User: The target is the SET domain-containing protein-lysine N-methyltransferase from Bradyrhizobium.

Target sequence: MVDKVFDRSNALYVKTVPQKGRGVFANICFKVGDVIDRAPTWGFDDATAKLLDRTGVLEYYFVRRDQPKGNALTGYVVFGWSSLMNHSSNPNAQRVWTDEESGAWVSIVAIKDIEVDEEVTHRYINMSAYSDIIDFID

Starting minibinder: HIFFFFFDSVEDFILELIKSVYKLLDDDNEKIEKKIEKIEKKFKKGNIDSVYDDAKELLDEIVEELKKKRERKDKERK

Co-folded model of the target and the binder:
Amino acid sequence: MVDKVFDRSNALYVKTVPQKGRGVFANICFKVGDVIDRAPTWGFDDATAKLLDRTGVLEYYFVRRDQPKGNALTGYVVFGWSSLMNHSSNPNAQRVWTDEESGAWVSIVAIKDIEVDEEVTHRYINMSAYSDIIDFID
Amino acid sequence: HIFFFFFDSVEDFILELIKSVYKLLDDDNEKIEKKIEKIEKKFKKGNIDSVYDDAKELLDEIVEELKKKRERKDKERK
Repeated sequence: MVDKVFDRSNALYVKTVPQKGRGVFANICFKVGDVIDRAPTWGFDDATAKLLDRTGVLEYYFVRRDQPKGNALTGYVVFGWSSLMNHSSNPNAQRVWTDEESGAWVSIVAIKDIEVDEEVTHRYINMSAYSDIIDFID
Repeated sequence: HIFFFFFDSVEDFILELIKSVYKLLDDDNEKIEKKIEKIEKKFKKGNIDSVYDDAKELLDEIVEELKKKRERKDKERK
């Protein structure tokens, strides 16, 4: 049985979830609007995404609904806790994108009050009308 | 079916991503391997701020090498 693995601020931890693998859980309470994590991303275009298809990166990258016009980037890998979080059709957190000089950043923001030991989840959102994204099992 | 890998930390996730992308190159590249080692050491020391920029730059470098390798193969067929 795998013990809890905490982040540096002791706000989050990783634990094995039966039948789902690993999940990210709250170690403190979060209120609606709280920023749970903020992290940079690695962005790539469609040609690069096709090269990466064989690495399993497809299971960990995100697309943006708010993509800036003229942006050729197709997907992003978040260098933060959202990459380890499970998807839920009824999540308690959401991704908020911001553009910085260094690139796109993601904040994970609580959309519900989250209690200690509650799993933190987000929704994987289809960012285009011609693209389907396979949801993870809740 | 289950899509998850066992990652206990963001650092392990980033390192595995870099290594996985490097394997696609399918060639020894001492320069890139040294950069991977440097990033791994920075994670162990807890130098988080600079390591994310290093990781992004290295991933871009590996992808550029992959693209160059594909372009050479295309030219050889013509």

Reply: All structures and binding effects here are computed predictions, not measurements.

User: In the first round, do the binder changes Phe4 to Ser, Phe6 to Leu, Ile14 to Pro and Leu59 to Phe strengthen, weaken or preserve binding?

Reply: They weaken it, by this estimate, so the starting design stays. Ser4 loses the old ring's faint contacts, and the binder shifts. Pro14 and Phe59 still meet target Phe79, but proline lacks a backbone NH and may distort the first helix.

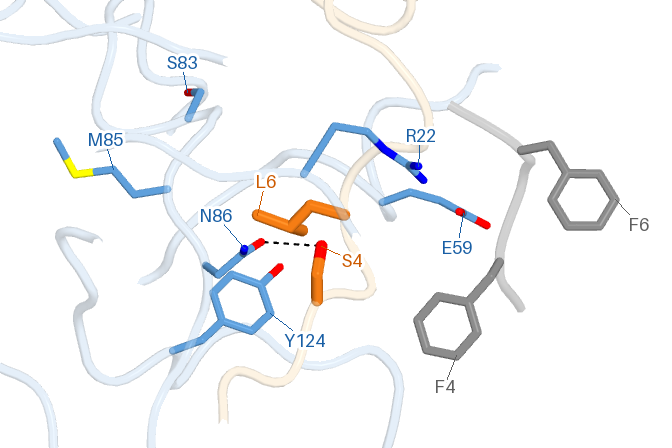
Phe4 to Ser and Phe6 to Leu near target Arg22 and Glu59, with the old binder overlaid on the new pose (old side chains gray, new orange, target residues blue). These views use one predicted model apiece and draw its polar contacts as dashes; the text counts only contacts that most of the models share.

User: Assess whether Phe7 to Ile, Asp8 to Lys, Ser20 to Glu and Leu66 to Ile damage binding.

Reply: They don't; predicted binding improves, making this the best design so far. Position 8 trades a salt bridge with target Arg22 for contact with Val14. Glu20 reaches target Thr55 and Val57 and hydrogen-bonds to Gly56's backbone, while Ile66 settles against target Leu51. Closer fit along this helical stretch may help, though no change is isolated.

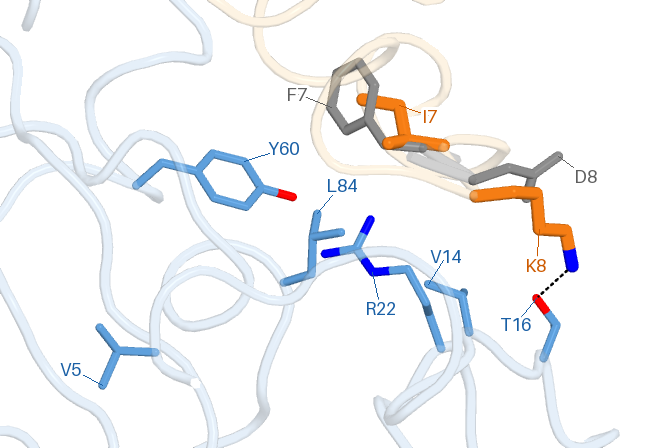
Asp8 to Lys and Phe7 to Ile beside target Val5, Val14 and Arg22.

User: Building on that, what's the effect of Ser9 to Val, Leu24 to Ala, Lys56 to Tyr and Lys67 to Arg?

Reply: Strongly negative, in the prediction. Ala24 is too short to cover target Leu51, Tyr56 loses target Phe79, and Arg67 lacks the lysine's bonds to target Asp45 and Thr48. Reduced hydrophobic coverage is a plausible cause.

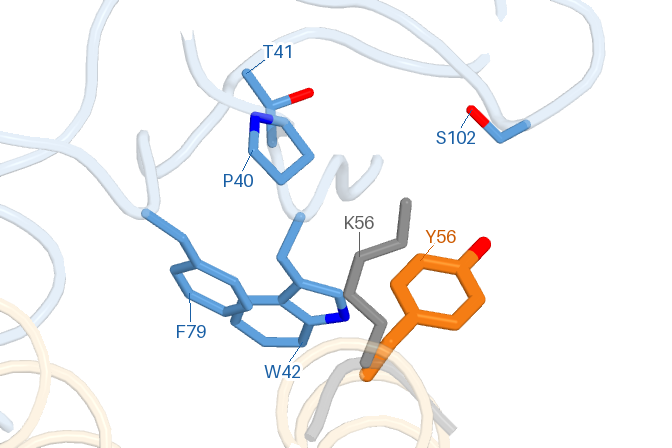
Lys56 to Tyr near target Trp42 and Phe79.

User: Might Phe4 to Tyr, Phe5 to Lys, Lys8 to Tyr and Ile14 to Val make this a weaker binder?

Reply: Not weaker, just about equivalent as modelled, so they are not kept. Tyr4 preserves the backbone hydrogen bond to target Arg22, and Val14 still meets target Phe79. Tyr8 adds contact with target Val2 and Val5 and a hydrogen bond to Thr16, without net benefit.

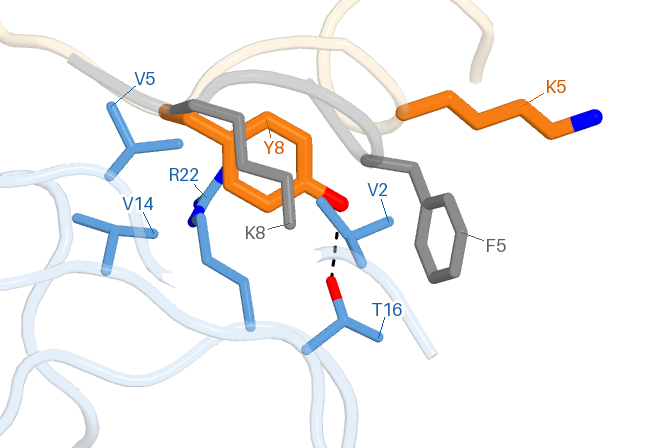
Lys8 to Tyr and Phe5 to Lys near target Val5, Thr16 and Arg22.

User: Do Phe4 to Ile, Ser9 to Asp, Ile14 to Gly and Leu59 to Phe weaken binding?

Reply: Yes, it is predicted to be much weaker. Ile4 keeps the backbone bond, but Gly14 nearly loses target Phe79, and binder Phe13 and Leu17 leave target Val77. Glycine removes a hydrophobic side chain and favors helices poorly, which may loosen the first helix.

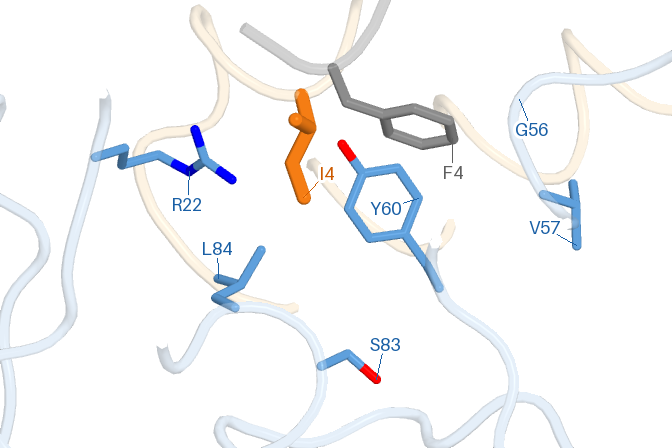
Phe4 to Ile beside target Arg22 and Tyr60.

User: True or false: a variant with His1 to Ser, Phe3 to Leu and Lys67 to Met would outperform the best design so far.

Reply: True, it is predicted to, and it becomes the new baseline. Met67, in the third helix, gives up the bonds to target Asp45 and Thr48 but lies against Ala47 and Leu51. Ser1 and Leu3 make little or no contact. A nonpolar chain may suit that patch, although the other changes could contribute: binder Phe4 also gains target Val57, and Leu17 gains Trp42.

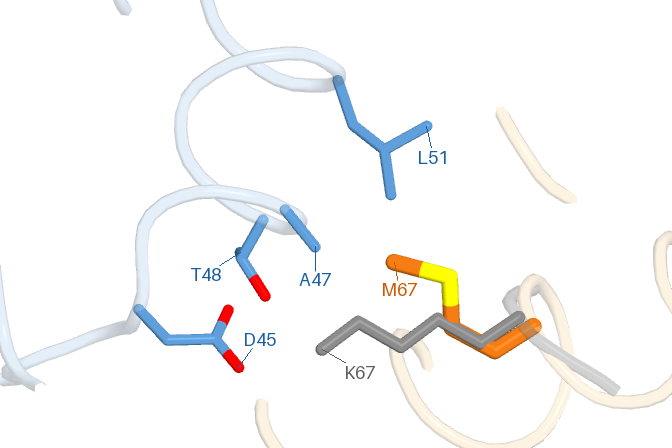
Lys67 to Met among target Asp45, Ala47, Thr48 and Leu51.

User: What's your best estimate for Ser1 to Glu, Phe13 to Leu, Glu20 to Gln and Leu24 to Pro?

Reply: They weaken binding greatly, by this estimate. Phe13 nestles among target Tyr60, Val77, Ser83 and Leu84, whereas leucine retains only Tyr60. Pro24 loses target Leu51 and Thr55, and Glu1 brings a like charge near target Glu59. Any of these could hurt.

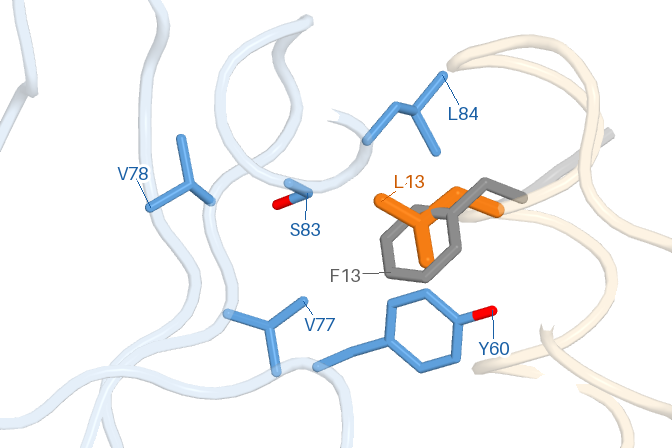
Phe13 to Leu among target Tyr60, Val77 and Leu84.

User: Assess whether Lys8 to Phe, Leu17 to Met, Leu24 to Phe and Val63 to Leu damage binding.

Reply: They do; predicted binding suffers. Phe8 and Phe24 touch more of the target, and Leu63 keeps valine's partners. But Met17 exchanges target Trp42 and Phe79 for Tyr60, suggesting that branched leucine fits between those rings better.

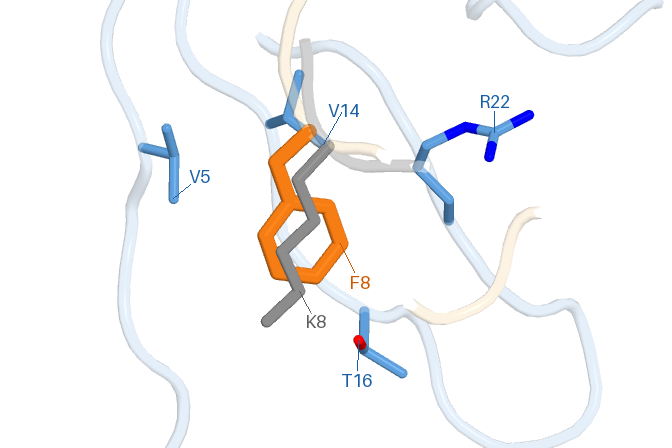
Lys8 to Phe near target Val5 and Val14.

User: What's the effect of Ser9 to Thr, Ala55 to Phe, Val63 to Gly and Met67 to Leu?

Reply: Sharply negative, as computed. Gly63 abandons target Trp42 and Thr48, and Leu67 no longer reaches target Leu51. Binder Leu17 also loses target Trp42 and Phe79, perhaps because the bulky Phe55 crowds that area.

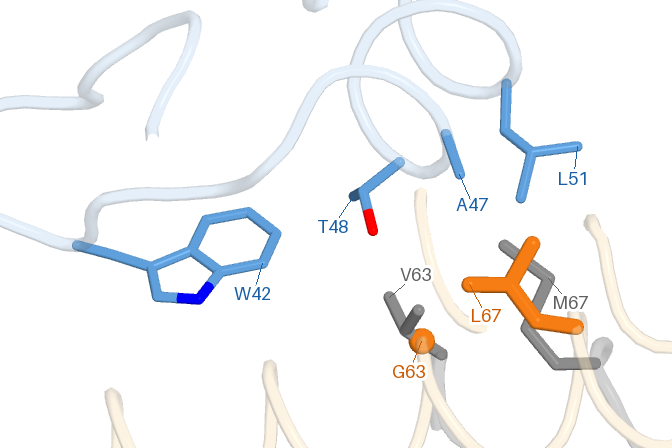
Met67 to Leu and Val63 to Gly near target Trp42, Thr48 and Leu51.

User: Would Leu24 to Tyr, Tyr52 to Thr and Ala55 to Thr give a weaker binder?

Reply: Yes, a weaker one in the prediction. Tyr24 hydrogen-bonds to the backbone of target Arg54 but leaves Leu51. Where the Tyr52 ring spans target Val5, Pro40 and Phe79, threonine reaches only Pro40. The new bond apparently cannot repay the lost nonpolar contact.

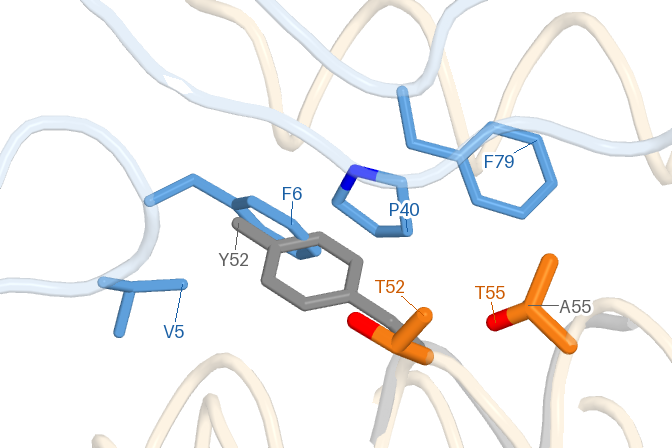
Tyr52 to Thr and Ala55 to Thr near target Pro40 and Phe79.

User: Do Ser9 to Val, Lys56 to Arg and Arg70 to Leu weaken binding?

Reply: Yes, modelled binding is weaker. Arg56 keeps the charge but loses target Thr41 and the hydrogen bond to Ser102's backbone, so lysine's shape may matter. Leu70 removes a like charge near target Arg54, but also loses Leu51. Val9 gains contact with target Val5 and Leu84, evidently not enough.

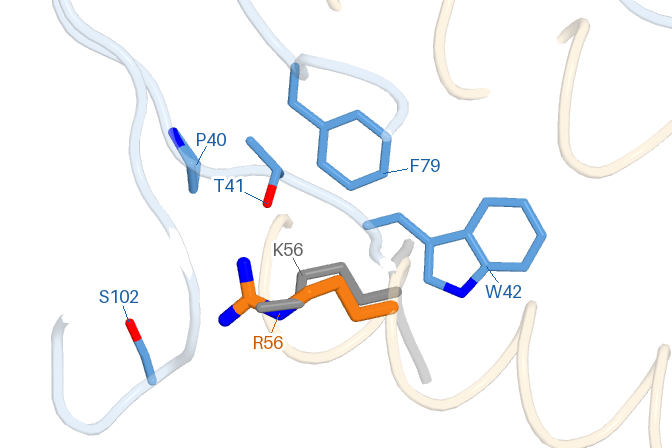
Lys56 to Arg near target Thr41, Trp42 and Ser102.

User: True or false: Phe13 to Tyr, Tyr52 to Glu, Asp60 to Glu and Ile66 to Leu would beat the best design so far.

Reply: False, the variant is expected to fall far short. Tyr13 keeps its neighbors and adds a hydrogen bond to target Tyr60's backbone. However, Glu60 loses aspartate's hydrogen bond to target Trp42, and Glu52 puts a charge against nonpolar target Pro40 and Phe79, probably a poor match.

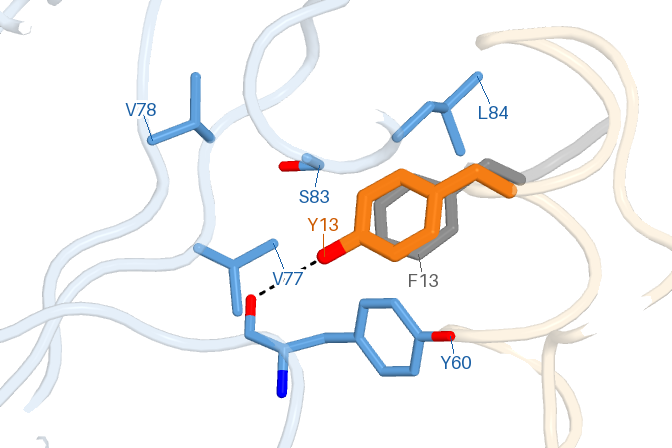
Phe13 to Tyr among target Tyr60, Val77 and Leu84.

User: Do Phe4 to Glu, Phe5 to Arg, Leu17 to Met and Ala55 to Tyr strengthen, weaken or preserve binding?

Reply: They weaken it considerably, by this estimate. Glu4 loses the backbone bond to target Arg22 and the ring's contacts with Gly56, Val57 and Tyr60. Arg5 leaves target Gly21, and Met17 again misses target Trp42. Tyr55 may crowd target Phe79, which binder Tyr52 no longer touches.

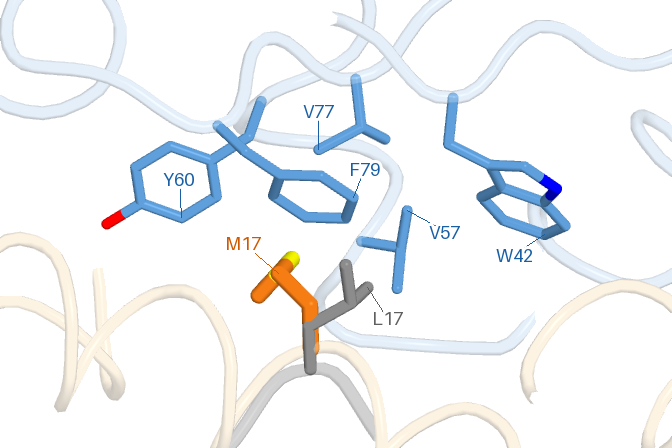
Leu17 to Met among target Trp42, Val57 and Phe79.

User: Assess whether Glu20 to Asp, Leu59 to Pro, Asp60 to Ser and Arg70 to Val damage binding.

Reply: They do; predicted binding suffers badly. The binder cannot be placed reliably, so its new contacts are unknown. Proline could disrupt the third helix just where Leu59 rests on target Trp42 and Phe79, and Asp60, which bonds to that Trp42, is gone too.

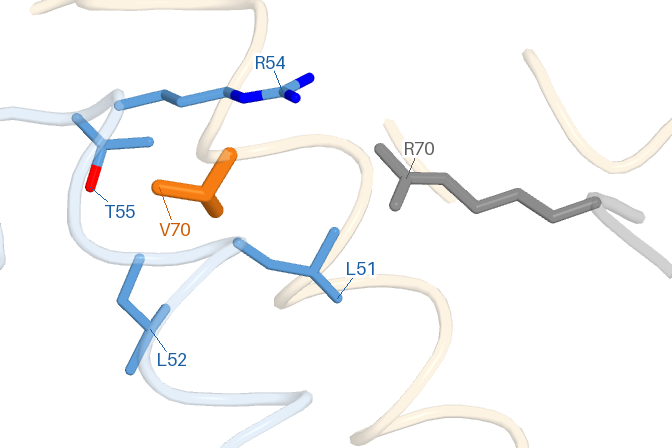
Arg70 to Val near target Leu51 and Arg54, with the variant overlaid on the earlier design's pose.

User: What's the effect of Phe5 to Leu, Val10 to Ile, Leu59 to Arg and Ile66 to Gly?

Reply: Very negative, as modelled. Ile10 keeps target Gly80 and Trp81, but Leu5 loses target Gly21 and Gly66 only grazes target Leu51. Arg59 loses target Phe79 and brings charge into an aromatic patch, likely at a cost.

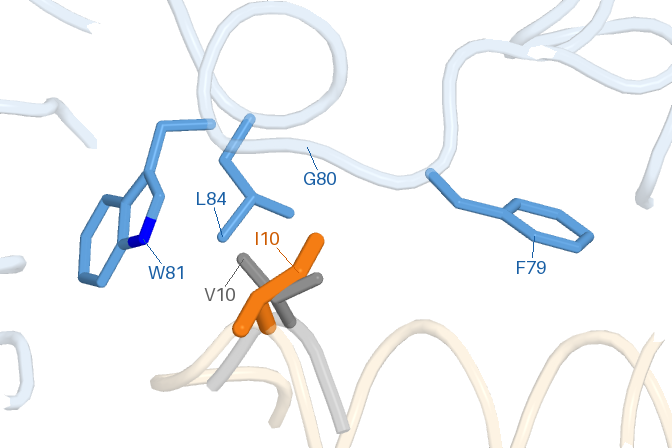
Val10 to Ile beside target Gly80 and Trp81.

User: Might Phe4 to Trp, Leu59 to Glu and Asp60 to Met make a weaker binder?

Reply: Yes, far weaker in the prediction, with a placement too uncertain to read contacts from. Glutamate probably suits target Trp42 and Phe79 poorly, and methionine cannot replace Asp60's hydrogen bond. The effect of Trp4 is unclear.

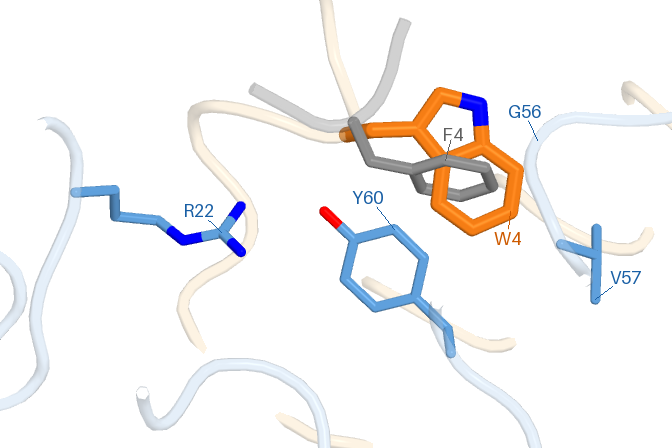
Phe4 to Trp near target Arg22 and Tyr60, with the variant overlaid on the earlier design's pose.

User: Do Phe13 to Val, Glu20 to Leu and Leu24 to Pro weaken binding?

Reply: Yes, computed binding is weaker. Val13 touches target Trp81 and Leu84 but loses Tyr60, Val77 and Ser83, and Pro24 loses target Leu51. Leu20 spreads across target Gly56, Val57 and Tyr60, which may offset some of the loss.

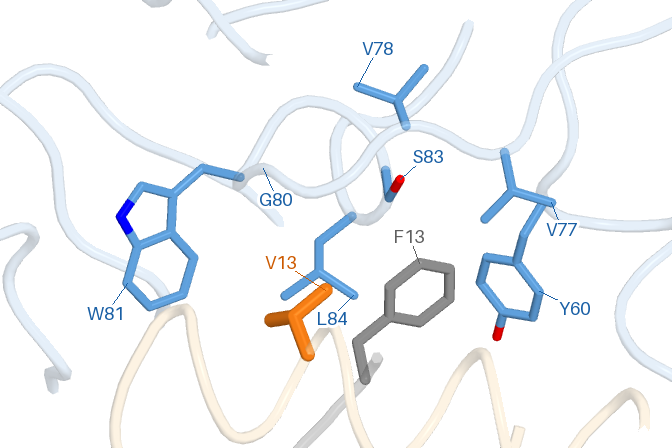
Phe13 to Val near target Tyr60, Trp81 and Leu84.

User: Which design comes out best, and what does this target want?

Reply: The best is the round six design, which also carries round two's changes. It has a confidently modelled interface and is predicted to bind better than the start.

Final sequence: SILFFFIKSVEDFILELIKEVYKLLDDDNEKIEKKIEKIEKKFKKGNIDSVYDDAKELLDEIVEEIMKKRERKDKERK

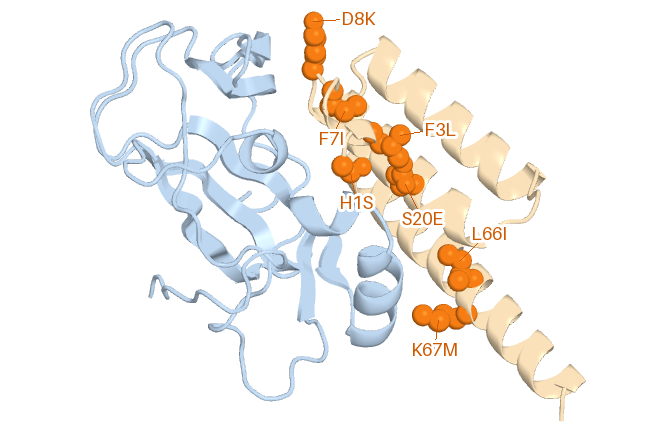
The final complex, with the target pale blue, the binder pale orange and side chains that differ from the start as orange spheres.

The predictions favor a closely fitted, mostly hydrophobic face, though grouped changes make each position's preference an inference. Around target Trp42 and Phe79, they favor leucines at binder positions 17 and 59, isoleucine or valine at 14, tyrosine at 52 and a small alanine at 55, with Lys56 and Asp60 supplying hydrogen bonds. Binder Phe13 suits the pocket by target Tyr60, Val77 and Leu84, and an aromatic ring at 4 covers target Tyr60. Binder Leu24, Val63, Ile66 and Met67 provide nonpolar cover along the target helix bearing Thr48 and Leu51.

The predictions disfavor proline or glycine in the contacting helices, charge at binder positions 52 and 59, extra bulk at 55, and new hydrogen bonds gained at the expense of hydrophobic fit.